# Reshaping a minibinder against an alpha/beta hydrolase fold-3 protein

The starting design is a 93-residue helical minibinder. Its target is an alpha/beta hydrolase fold-3 domain-containing protein from Pentapetalae. Every complex described here is a computed model, and every outcome is a prediction drawn from such models, not a measurement.

Target sequence: MGSLPHVVEDCLGFLQLFSDGSVFRSNDIDFKISAVQDHSVTFKDYLFNKRFNLSLRFYKPKHVTLNTKNIPIVIFLHGGGFCFGSRTWPHIHNCCTRLASGLQAAVLSPDYRLAPEHRLPSAVEDAVEAVRWLQRQGLRQKEDENGGDEWLSGDVDFDRVFVVGDSSGGNIAHHLAVRLGSGSSEMDPVRVRGYVLFAPFFGGEVRTKSEEGPAEHMLNLELLDRFWRLSMPFGESRDHPLANPFGPGSPNLEEVKLDPILVIVGSNELLKDRAEEYARRLKELGKDIEYLEFEGCEHGFFTHHSYSSKLAEEVIQILKRFMLQTSTLLEPTCLKNING

Starting binder sequence: MIRPNMNAAEIEEAFKETHLRIVFVMRAAGLPPEDVMTLGSKMRRAFYRGEGDLEDLREEFDRRLEENGIDIPELKRLMAEALELIRRWRPKR

Folding the sequences together gives this model.
């Protein structure tokens, strides 16, 4: 032994794990905010987890076009293979801005602890804490005593919350859906009505056809495997329940009450078949699952895309439809029309 | 990393890695997927098929970054690295 530690995992040269357990992260990709300047959206940062020094960015549209009720809240869980990303990265910020403006919703974009310094389930725990932070804001609004942050809580509907997860954030969104469960009062007054998973990053020891297919411009199978090796608890495989919801030893999802889930993926993605299998198996278990596949699209076709695309607008309309369908804030007379 | 005496297999592996690094940074920086795919495809065609002028590729890369307000020195360094690997891959006259 006796020599200097050596690199045992190298993720794009920007993240390296050494044999002694130390981690290098390159500062060379420190992004300046070269902003898409969207004057229709404002945002503020809040510390939501003092222990781990985690912040979130809360976005609101400046001009709500339907001014008759409070707007829904979207919690956005960013991607990056559990190893990369932050609320301040331009593509993540731009996506949140697009969601806020396009959906006419408040958007909450939390940071979460990254692997390999903080392997799973750390990211899932941090997502739960972000929901608890939101819960605390909702509880403070109900109490007039402190006044609360009027900008943050003034025009938002804590009863209409949705989770949108991208890639590894889609994986985290799934585990959040299981953790919170349908009908739980644990997070009251926060009510999560549904989950949207963009190309959720799930794993498995048995390969899918898409994983063995052509590489994407952004991703290949080796990089995906490297993300798993960096993010899984030490000694665990891609069949661990945090990676594979249907692996050996994974909880029986039939017994879990899940709020509605919408899965969106591009047909050219390495993750396509894994996402399709996820949706299909949950549907076979009687869960409220919708699966949409976009022909010819690669990983990040919406979440890394500018708002100006016709495709991006189509996705926005799908999200609006999903949010409407999963909300219980329908006209009061709709319940009277139900026979049964 | 570019080394003076890389064999063909080493050059190809270095190009694949450099290309992925470039695409990663472009997407993280917020470059639209269409621009990322266009630049990525042109780099791969320049490498594997010998298509296009390398100076034209560099100029288009710089222009699209500027048009999107992206100023990341590492991205320019990676592009220079990719162009050198493409140059080494191409047959000499």
């Amino acid at each position: 032994m006796g020599s200097l530690p050596h690199v045992v995992e190298d993720c794009l040269g920007f993240l390296q794990l050494f044999s002694d357990g130390s981690v290098f992260r390159s500062n060379d990709i420190d992004f300046k905010i070269s902003a898409v300047q969207d004057h229709s959206v404002t945002f503020k940062d809040y510390l939501f987890n003092k222990r781990f020094n985690l912040s979130l960015r809360f976005y609101k549209p400046k001009h709500v076009t339907l001014n008759t009720k409070n707007i829904p809240i979207v919690i956005f869980l960013h991607g990056g293979g559990f190893c990369f990303g932050s609320r301040t990265w331009p593509h993540i910020h731009n996506c949140c801005t697009r969601l806020a403006s396009g959906l006419q919703a408040a958007v909450l974009s939390p940071d979460y602890r990254l692997a390999p310094e903080h392997r799973l389930p750390s990211a899932v725990e941090d997502a739960v804490e972000a929901v608890r932070w939101l819960q605390r804001q909702g509880l403070r609004q109900k109490e007039d005593e402190n006044g609360g942050d009027e900008w943050l809580s003034g025009d938002v509907d804590f009863d209409r919350v949705f989770v949108v997860g991208d890639s590894s954030g889609g994986n985290i969104a799934h585990h959040l859906a299981v953790r919170l469960g349908s009908g739980s009062s644990e997070m009251d007054p926060v009510r999560v009505r549904g989950y949207v998973l963009f190309a959720p990053f799930f794993g498995g020891e048995v390969r899918t056809k898409s994983e063995e297919g052509p590489a994407e411009h952004m991703l290949n199978l080796e990089l995906l495997d490297r993300f798993w090796r960096l993010s899984m608890p030490f000694g665990e495989s891609r069949d661990h329940p945090l990676a594979n919801p249907f692996g050996p030893g994974s909880p029986n999802l039939e017994e879990v009450k899940l709020d509605p889930i919408l899965v969106i993926v591009g047909s050219n993605e390495l993750l396509k078949d894994r996402a399709e299998e996820y949706a299909r198996r949950l549907k076979e278990l009687g869960k409220d699952i919708e699966y949409l596949e976009f022909e010819g699209c690669e990983h990040g076709f919406f979440t890394h895309h500018s708002y100006s695309s016709k495709l991006a607008e189509e996705v926005i309309q799908i999200l609006k439809r999903f949010m409407l369908q999963t909300s219980t804030l329908l006209e009061p007379t709709c319940l009277k029309n139900i026979n049964g | 990393m570019i080394r003076p005496n890389m064999n063909a297999a080493e050059i190809e592996e270095a190009f694949k890695e450099t290309h992925l690094r470039i695409v990663f940074v472009m997407r993280a920086a917020g470059l639209p997927p269409e621009d990322v795919m266009t630049l990525g495809s042109k780099m791969r065609r320049a490498f594997y098929r010998g298509e296009g002028d390398l100076e034209d590729l560099r100029e288009e890369f710089d222009r699209r970054l500027e048009e999107n307000g992206i100023d990341i020195p590492e991205l320019k360094r990676l592009m220079a690295e990719a162009l050198e690997l493409i140059r080494r891959w191409r047959p000499k006259r």

The binder lays helix 1 across a surface made mostly of loops. Its Phe24 sits among target Leu12, Phe14, Phe84 and Trp89, while its Arg21 and Ala28 hydrogen-bond to the target backbone. Binder Pro33 in helix 2, Ile72 in a loop and Glu74 in helix 4 add further contacts. Each mutant is made from the best design so far, called the working design, and compared with it.

## L20F and A29E

Together, L20F and A29E are computed to be strongly unfavorable. Binder Leu20 originally rests against target Leu12 and Met218, and Ala29 against target Phe31. The mutant has no reliable binding mode. A bulky ring or a charge beside Phe31 could be responsible, but the two effects cannot be separated.

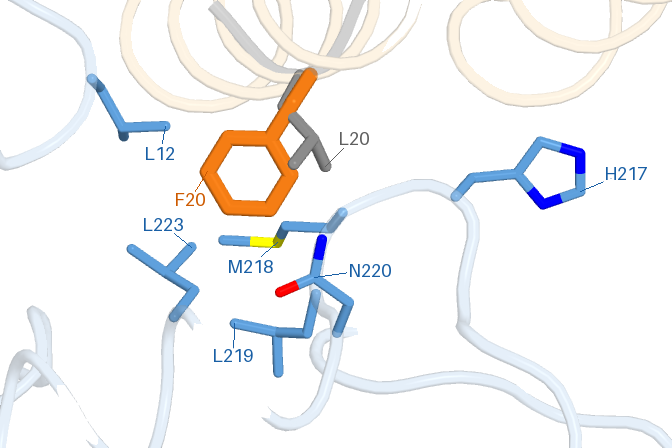
L20F is overlaid on the earlier pose near target Leu12, Met218 and Leu219, with the old side chain gray, the new one orange and target residues blue. Throughout, dashed lines are the polar contacts of just the one model drawn; the discussion ignores those that don't recur across predictions.

## E74L

E74L is expected to enhance affinity, and it enters the working design. Both side chains touch target Phe14 and Asp28, but glutamate puts a negative charge beside that aspartate. Leucine removes the repulsion, and binder Arg77 gains a salt bridge to Asp28, which plausibly explains the benefit. Binder Glu17 also loses its close approach to target Asp10 in this model.

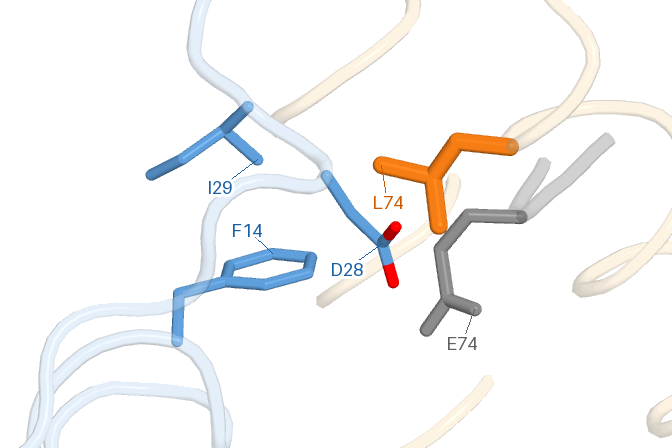
E74L is shown with target Phe14, Asp28 and Ile29.

## V25L

V25L scores about level with the working design, so valine stays. The longer side chain keeps target Phe14 as a neighbor and trades target Phe31 for Ile29, apparently an even exchange of hydrophobic contacts.

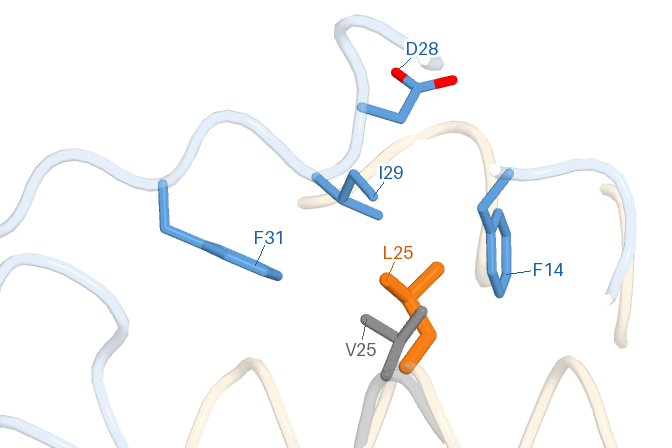
V25L is shown with target Phe14, Ile29 and Phe31.

## F24K and R27E

Combining F24K with R27E is expected to reduce affinity sharply. Lysine replaces the ring seated in the target's hydrophobic cluster. Glutamate replaces an arginine that lies along target Met218 and His304 and hydrogen-bonds to the His299 backbone. No dependable complex emerges. Burying lysine is probably costly, though either substitution may contribute.

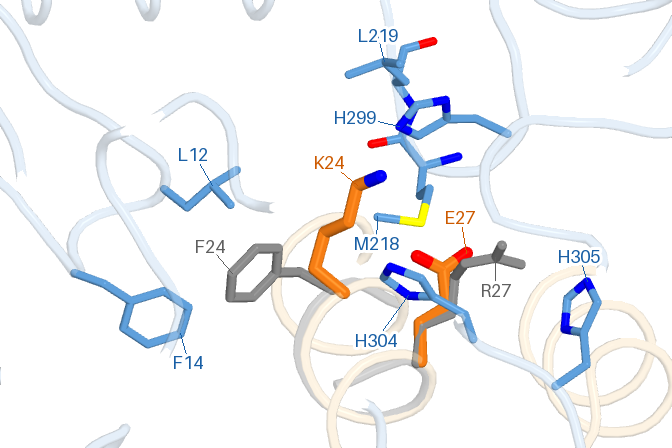
F24K and R27E are overlaid on the earlier pose near target Leu12, Phe14, Met218 and His304.

## R27A and V36L

The mutant carrying R27A and V36L scores above the working design, and both substitutions are kept. Binder Ala27 gives up the hydrogen bond to target His299 and only grazes target His91, Met218 and His304. Position 36, in helix 2, has no persistent target contact before or after. Less crowding or better packing within the binder could help, but the contacts establish neither.

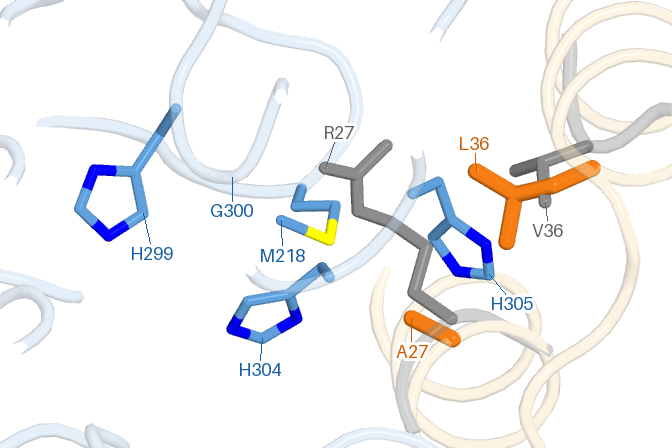
R27A and V36L are shown with target Met218, His299 and His304.

## V25D

V25D is expected to hurt badly. Binder Val25 lies against target Phe14 and Phe31, and with aspartate there the binder cannot be placed with confidence. Since leucine is tolerated, the likely problem is stripping water from a charged group between nonpolar rings.

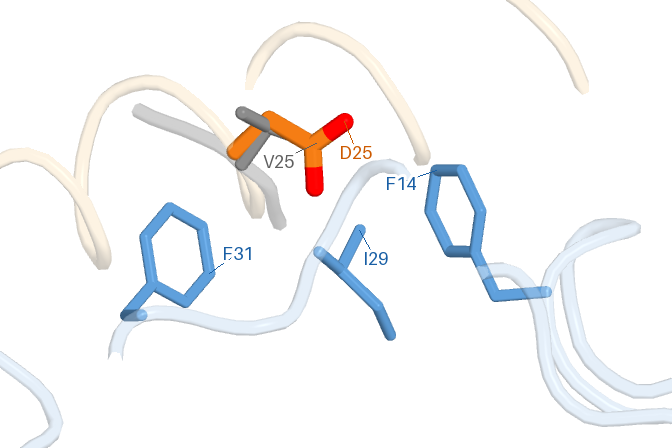
V25D is overlaid on the earlier pose near target Phe14, Ile29 and Phe31.

## R88Q

R88Q is computed to be neutral and is not adopted. Neither side chain at this helix 4 position engages the target consistently, which fits the result.

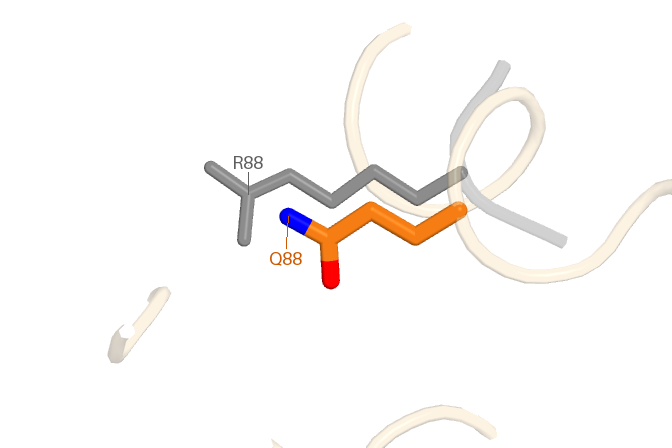
R88Q is shown with no target residue near enough to draw.

## G30S and I72D

With G30S and I72D, the binder scores far below the working design. Both are loop positions: Gly30 skims target Pro90, His91, Asn94 and His305, while Ile72 leans on target Phe31. The mutant's placement is uncertain. Serine may crowd a tight turn, or aspartate may be a poor partner for the ring.

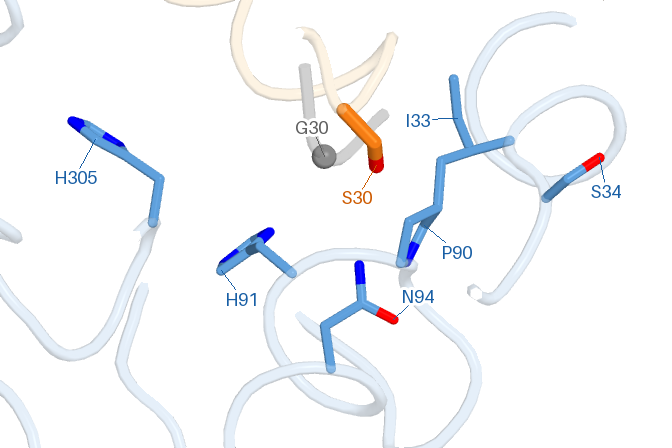
G30S is shown with target Pro90, His91, Asn94 and His305.

## L20Y and F24Q

The pairing of L20Y and F24Q is computed to be highly unfavorable. In the working design, Leu20 touches target Leu12 and Phe24 fills the hydrophobic cluster; the mutant yields no trustworthy pose. Both mutants lacking Phe24 fare poorly, suggesting that the ring matters, although neither changes it alone.

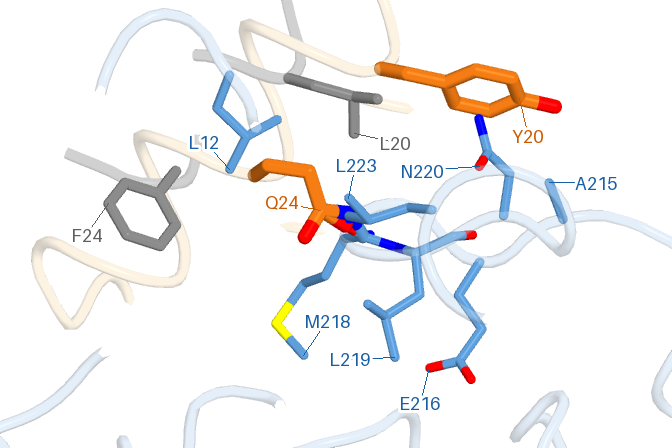
L20Y and F24Q are shown with target Leu12, Met218 and Leu219.

## L74H

L74H leaves expected affinity about the same, and leucine remains. Histidine keeps the contacts with target Phe14 and Asp28. Because two quite different side chains perform alike, the earlier gain here probably comes from removing the negative charge.

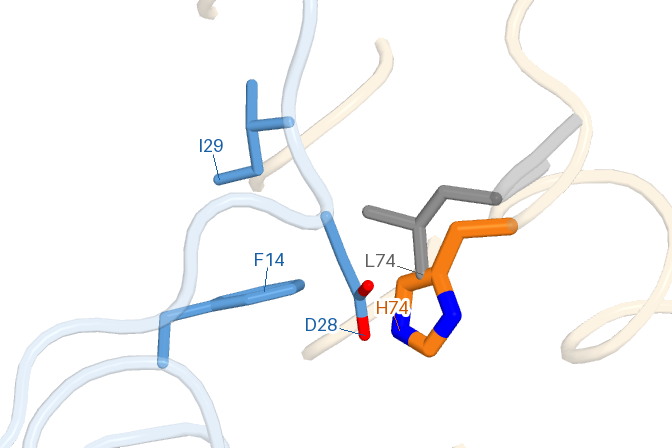
L74H is shown with target Phe14, Asp28 and Ile29.

## E17D and G30F

A large loss of affinity is expected from E17D with G30F. Aspartate preserves the negative charge that binder Glu17 holds near target Asp10, while phenylalanine adds a ring where binder Gly30 brushes target Pro90 and His91. Crowding at the turn is plausible, but there is no reliable complex or single substitution to confirm it.

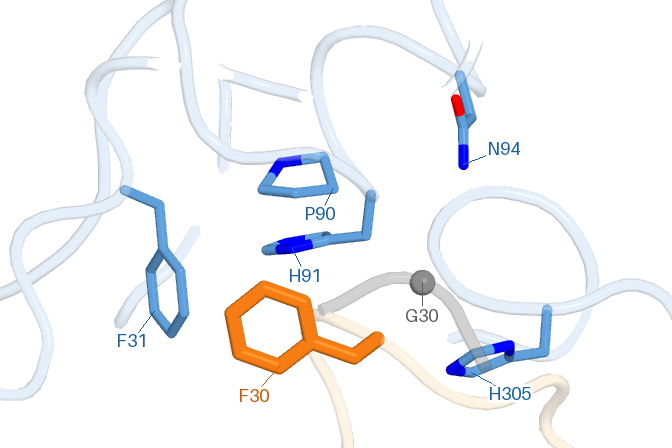
G30F is overlaid on the earlier pose near target Phe31, Pro90, His91 and His305.

## L20R

L20R scores on a par with the working design and is left out. Arginine maintains the contact with target Leu12, and binder Ala27 settles against target Met218. The arginine's hydrocarbon stem may stand in for leucine while its charged tip reaches water.

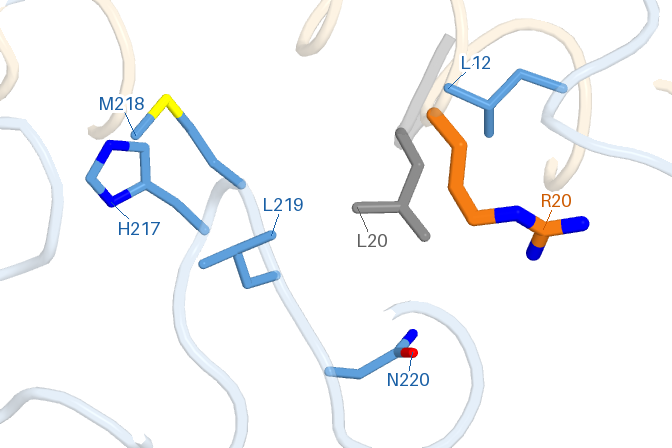
L20R is shown with target Leu12, His217 and Met218.

## E17Q and A28Y

E17Q and A28Y together are expected to reduce affinity. Binder Gln17 removes the like-charge pairing with target Asp10. Binder Tyr28 retains target Phe31 and Trp89 and presses against His91 and His304, but loses alanine's backbone hydrogen bond to His91. Binder Val23 gains target His217, while binder Phe24 parts from Trp89. Tyrosine may be shifting the helix, though its effect is not isolated.

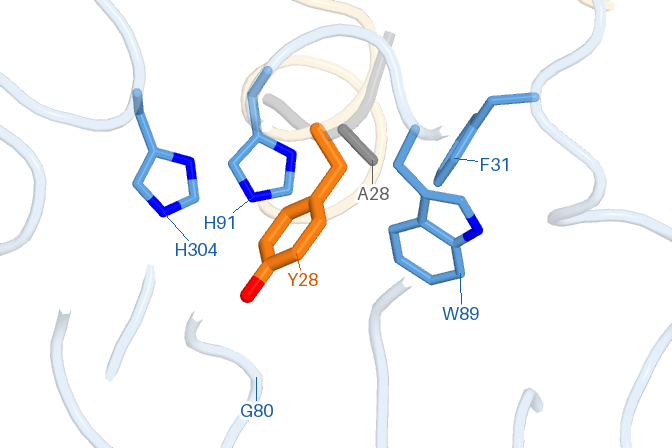
A28Y is shown with target Phe31, Trp89, His91 and His304.

## R77K

Little change is computed for R77K, so arginine is retained. The salt bridge from helix 4 to target Asp28 disappears, while binder Pro32 and Pro33 pick up target His305 and Tyr307, respectively. Either the bridge contributes little or the new contacts offset its loss.

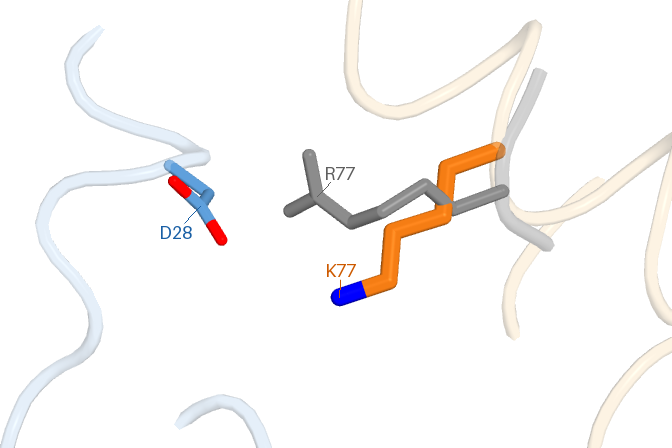
R77K is shown with target Asp28.

## P33Y

P33Y is expected to enhance affinity greatly and joins the working design. Proline, at the start of helix 2, touches target His305. Tyrosine instead lies against target Glu298, Gly300, Phe301 and His304 and hydrogen-bonds to the Glu298 backbone, while its own backbone bonds with that of His304.

Helix 1 gains too: binder His19 hydrogen-bonds to target His217, binder Val23 meets the same residue, and binder Leu20 reaches target Leu219. A ring with a polar tip seems well suited to this loop, which offers both packing surface and accessible backbone.

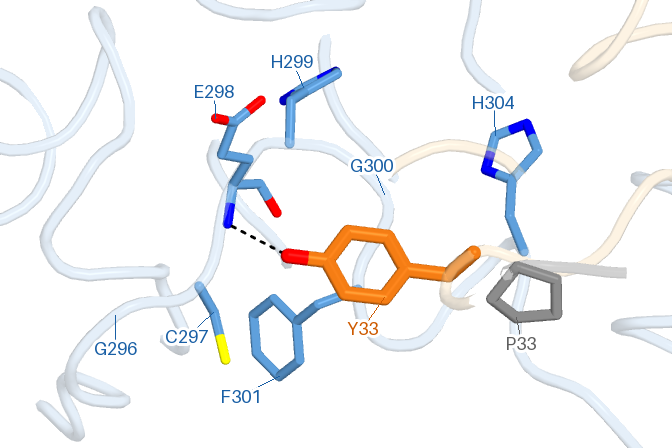
P33Y is shown with target Glu298, Gly300, Phe301 and His304.

## H19L and G40V

H19L with G40V is computed to be unfavorable. Binder Leu19 loses histidine's hydrogen bond and packing with target His217, which position 40 in helix 2 only grazes as either glycine or valine. Binder Tyr33 also lets go of target Glu298 and picks up Tyr307. The lost hydrogen bonds may explain the decline, but neither substitution can be singled out.

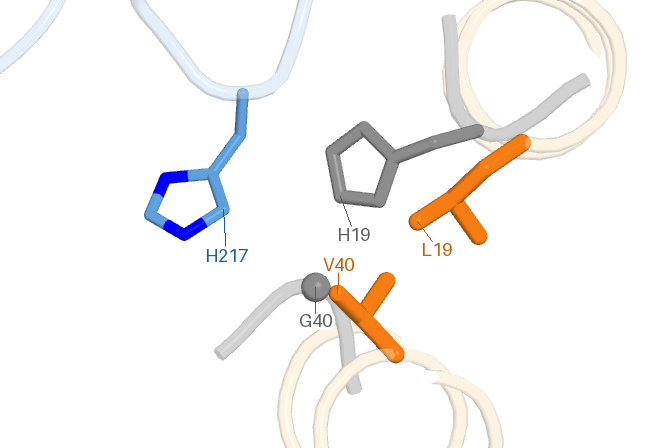
H19L and G40V are shown with target His217.

## H19K

H19K is expected neither to help nor to hurt, and histidine stays. Lysine still hydrogen-bonds to target His217, although binder Arg44 loses its contacts with target Glu216 and His217. This suggests that a polar partner at position 19 matters more than the ring itself.

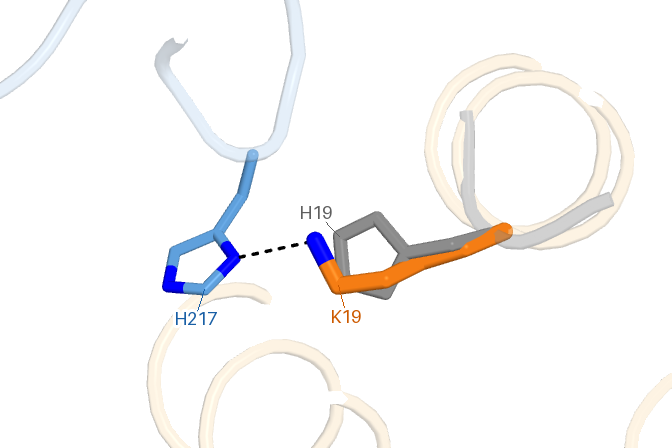
H19K is shown with target His217.

## The final design

The best design carries R27A, P33Y, V36L and E74L. It scores far above the start, and its interface is predicted with confidence.

Final binder sequence: MIRPNMNAAEIEEAFKETHLRIVFVMAAAGLPYEDLMTLGSKMRRAFYRGEGDLEDLREEFDRRLEENGIDIPLLKRLMAEALELIRRWRPKR

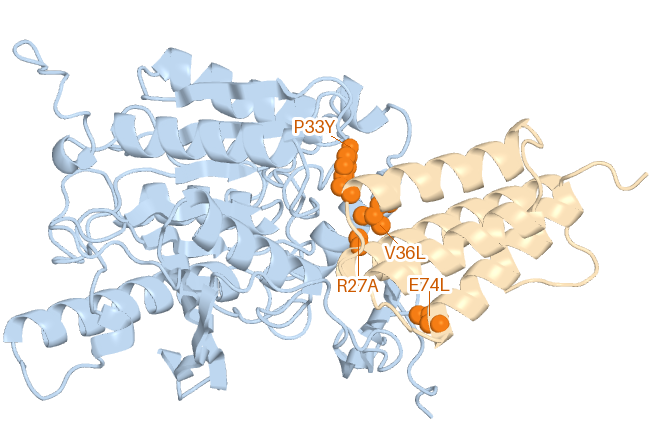
The final complex is shown with the target pale blue, the binder pale orange and the side chains that differ from the start as orange spheres.

## What this target wants from a binder

The predictions favor a nonpolar face on helix 1, with Phe24 in the target's hydrophobic cluster and valine or leucine at position 25 against target Phe14. Small residues at binder positions 27 to 30 and a hydrophobic Ile72 appear to suit the neighboring surface, although that evidence, like the evidence for Phe24, comes from paired substitutions.

The largest predicted gain comes from tyrosine at binder position 33, which engages the target loop from Glu298 to His304. The models also favor a hydrogen-bonding residue at position 19 for target His217 and an uncharged one at position 74 beside target Asp28. Binder positions 20, 77 and 88 tolerate some variation.

The clearest things to avoid are acidic side chains at binder positions 25 and 74. With less certainty, the predictions also disfavor polar replacements for Phe24, negative charges facing target Phe31, and bulky rings at binder positions 28 and 30.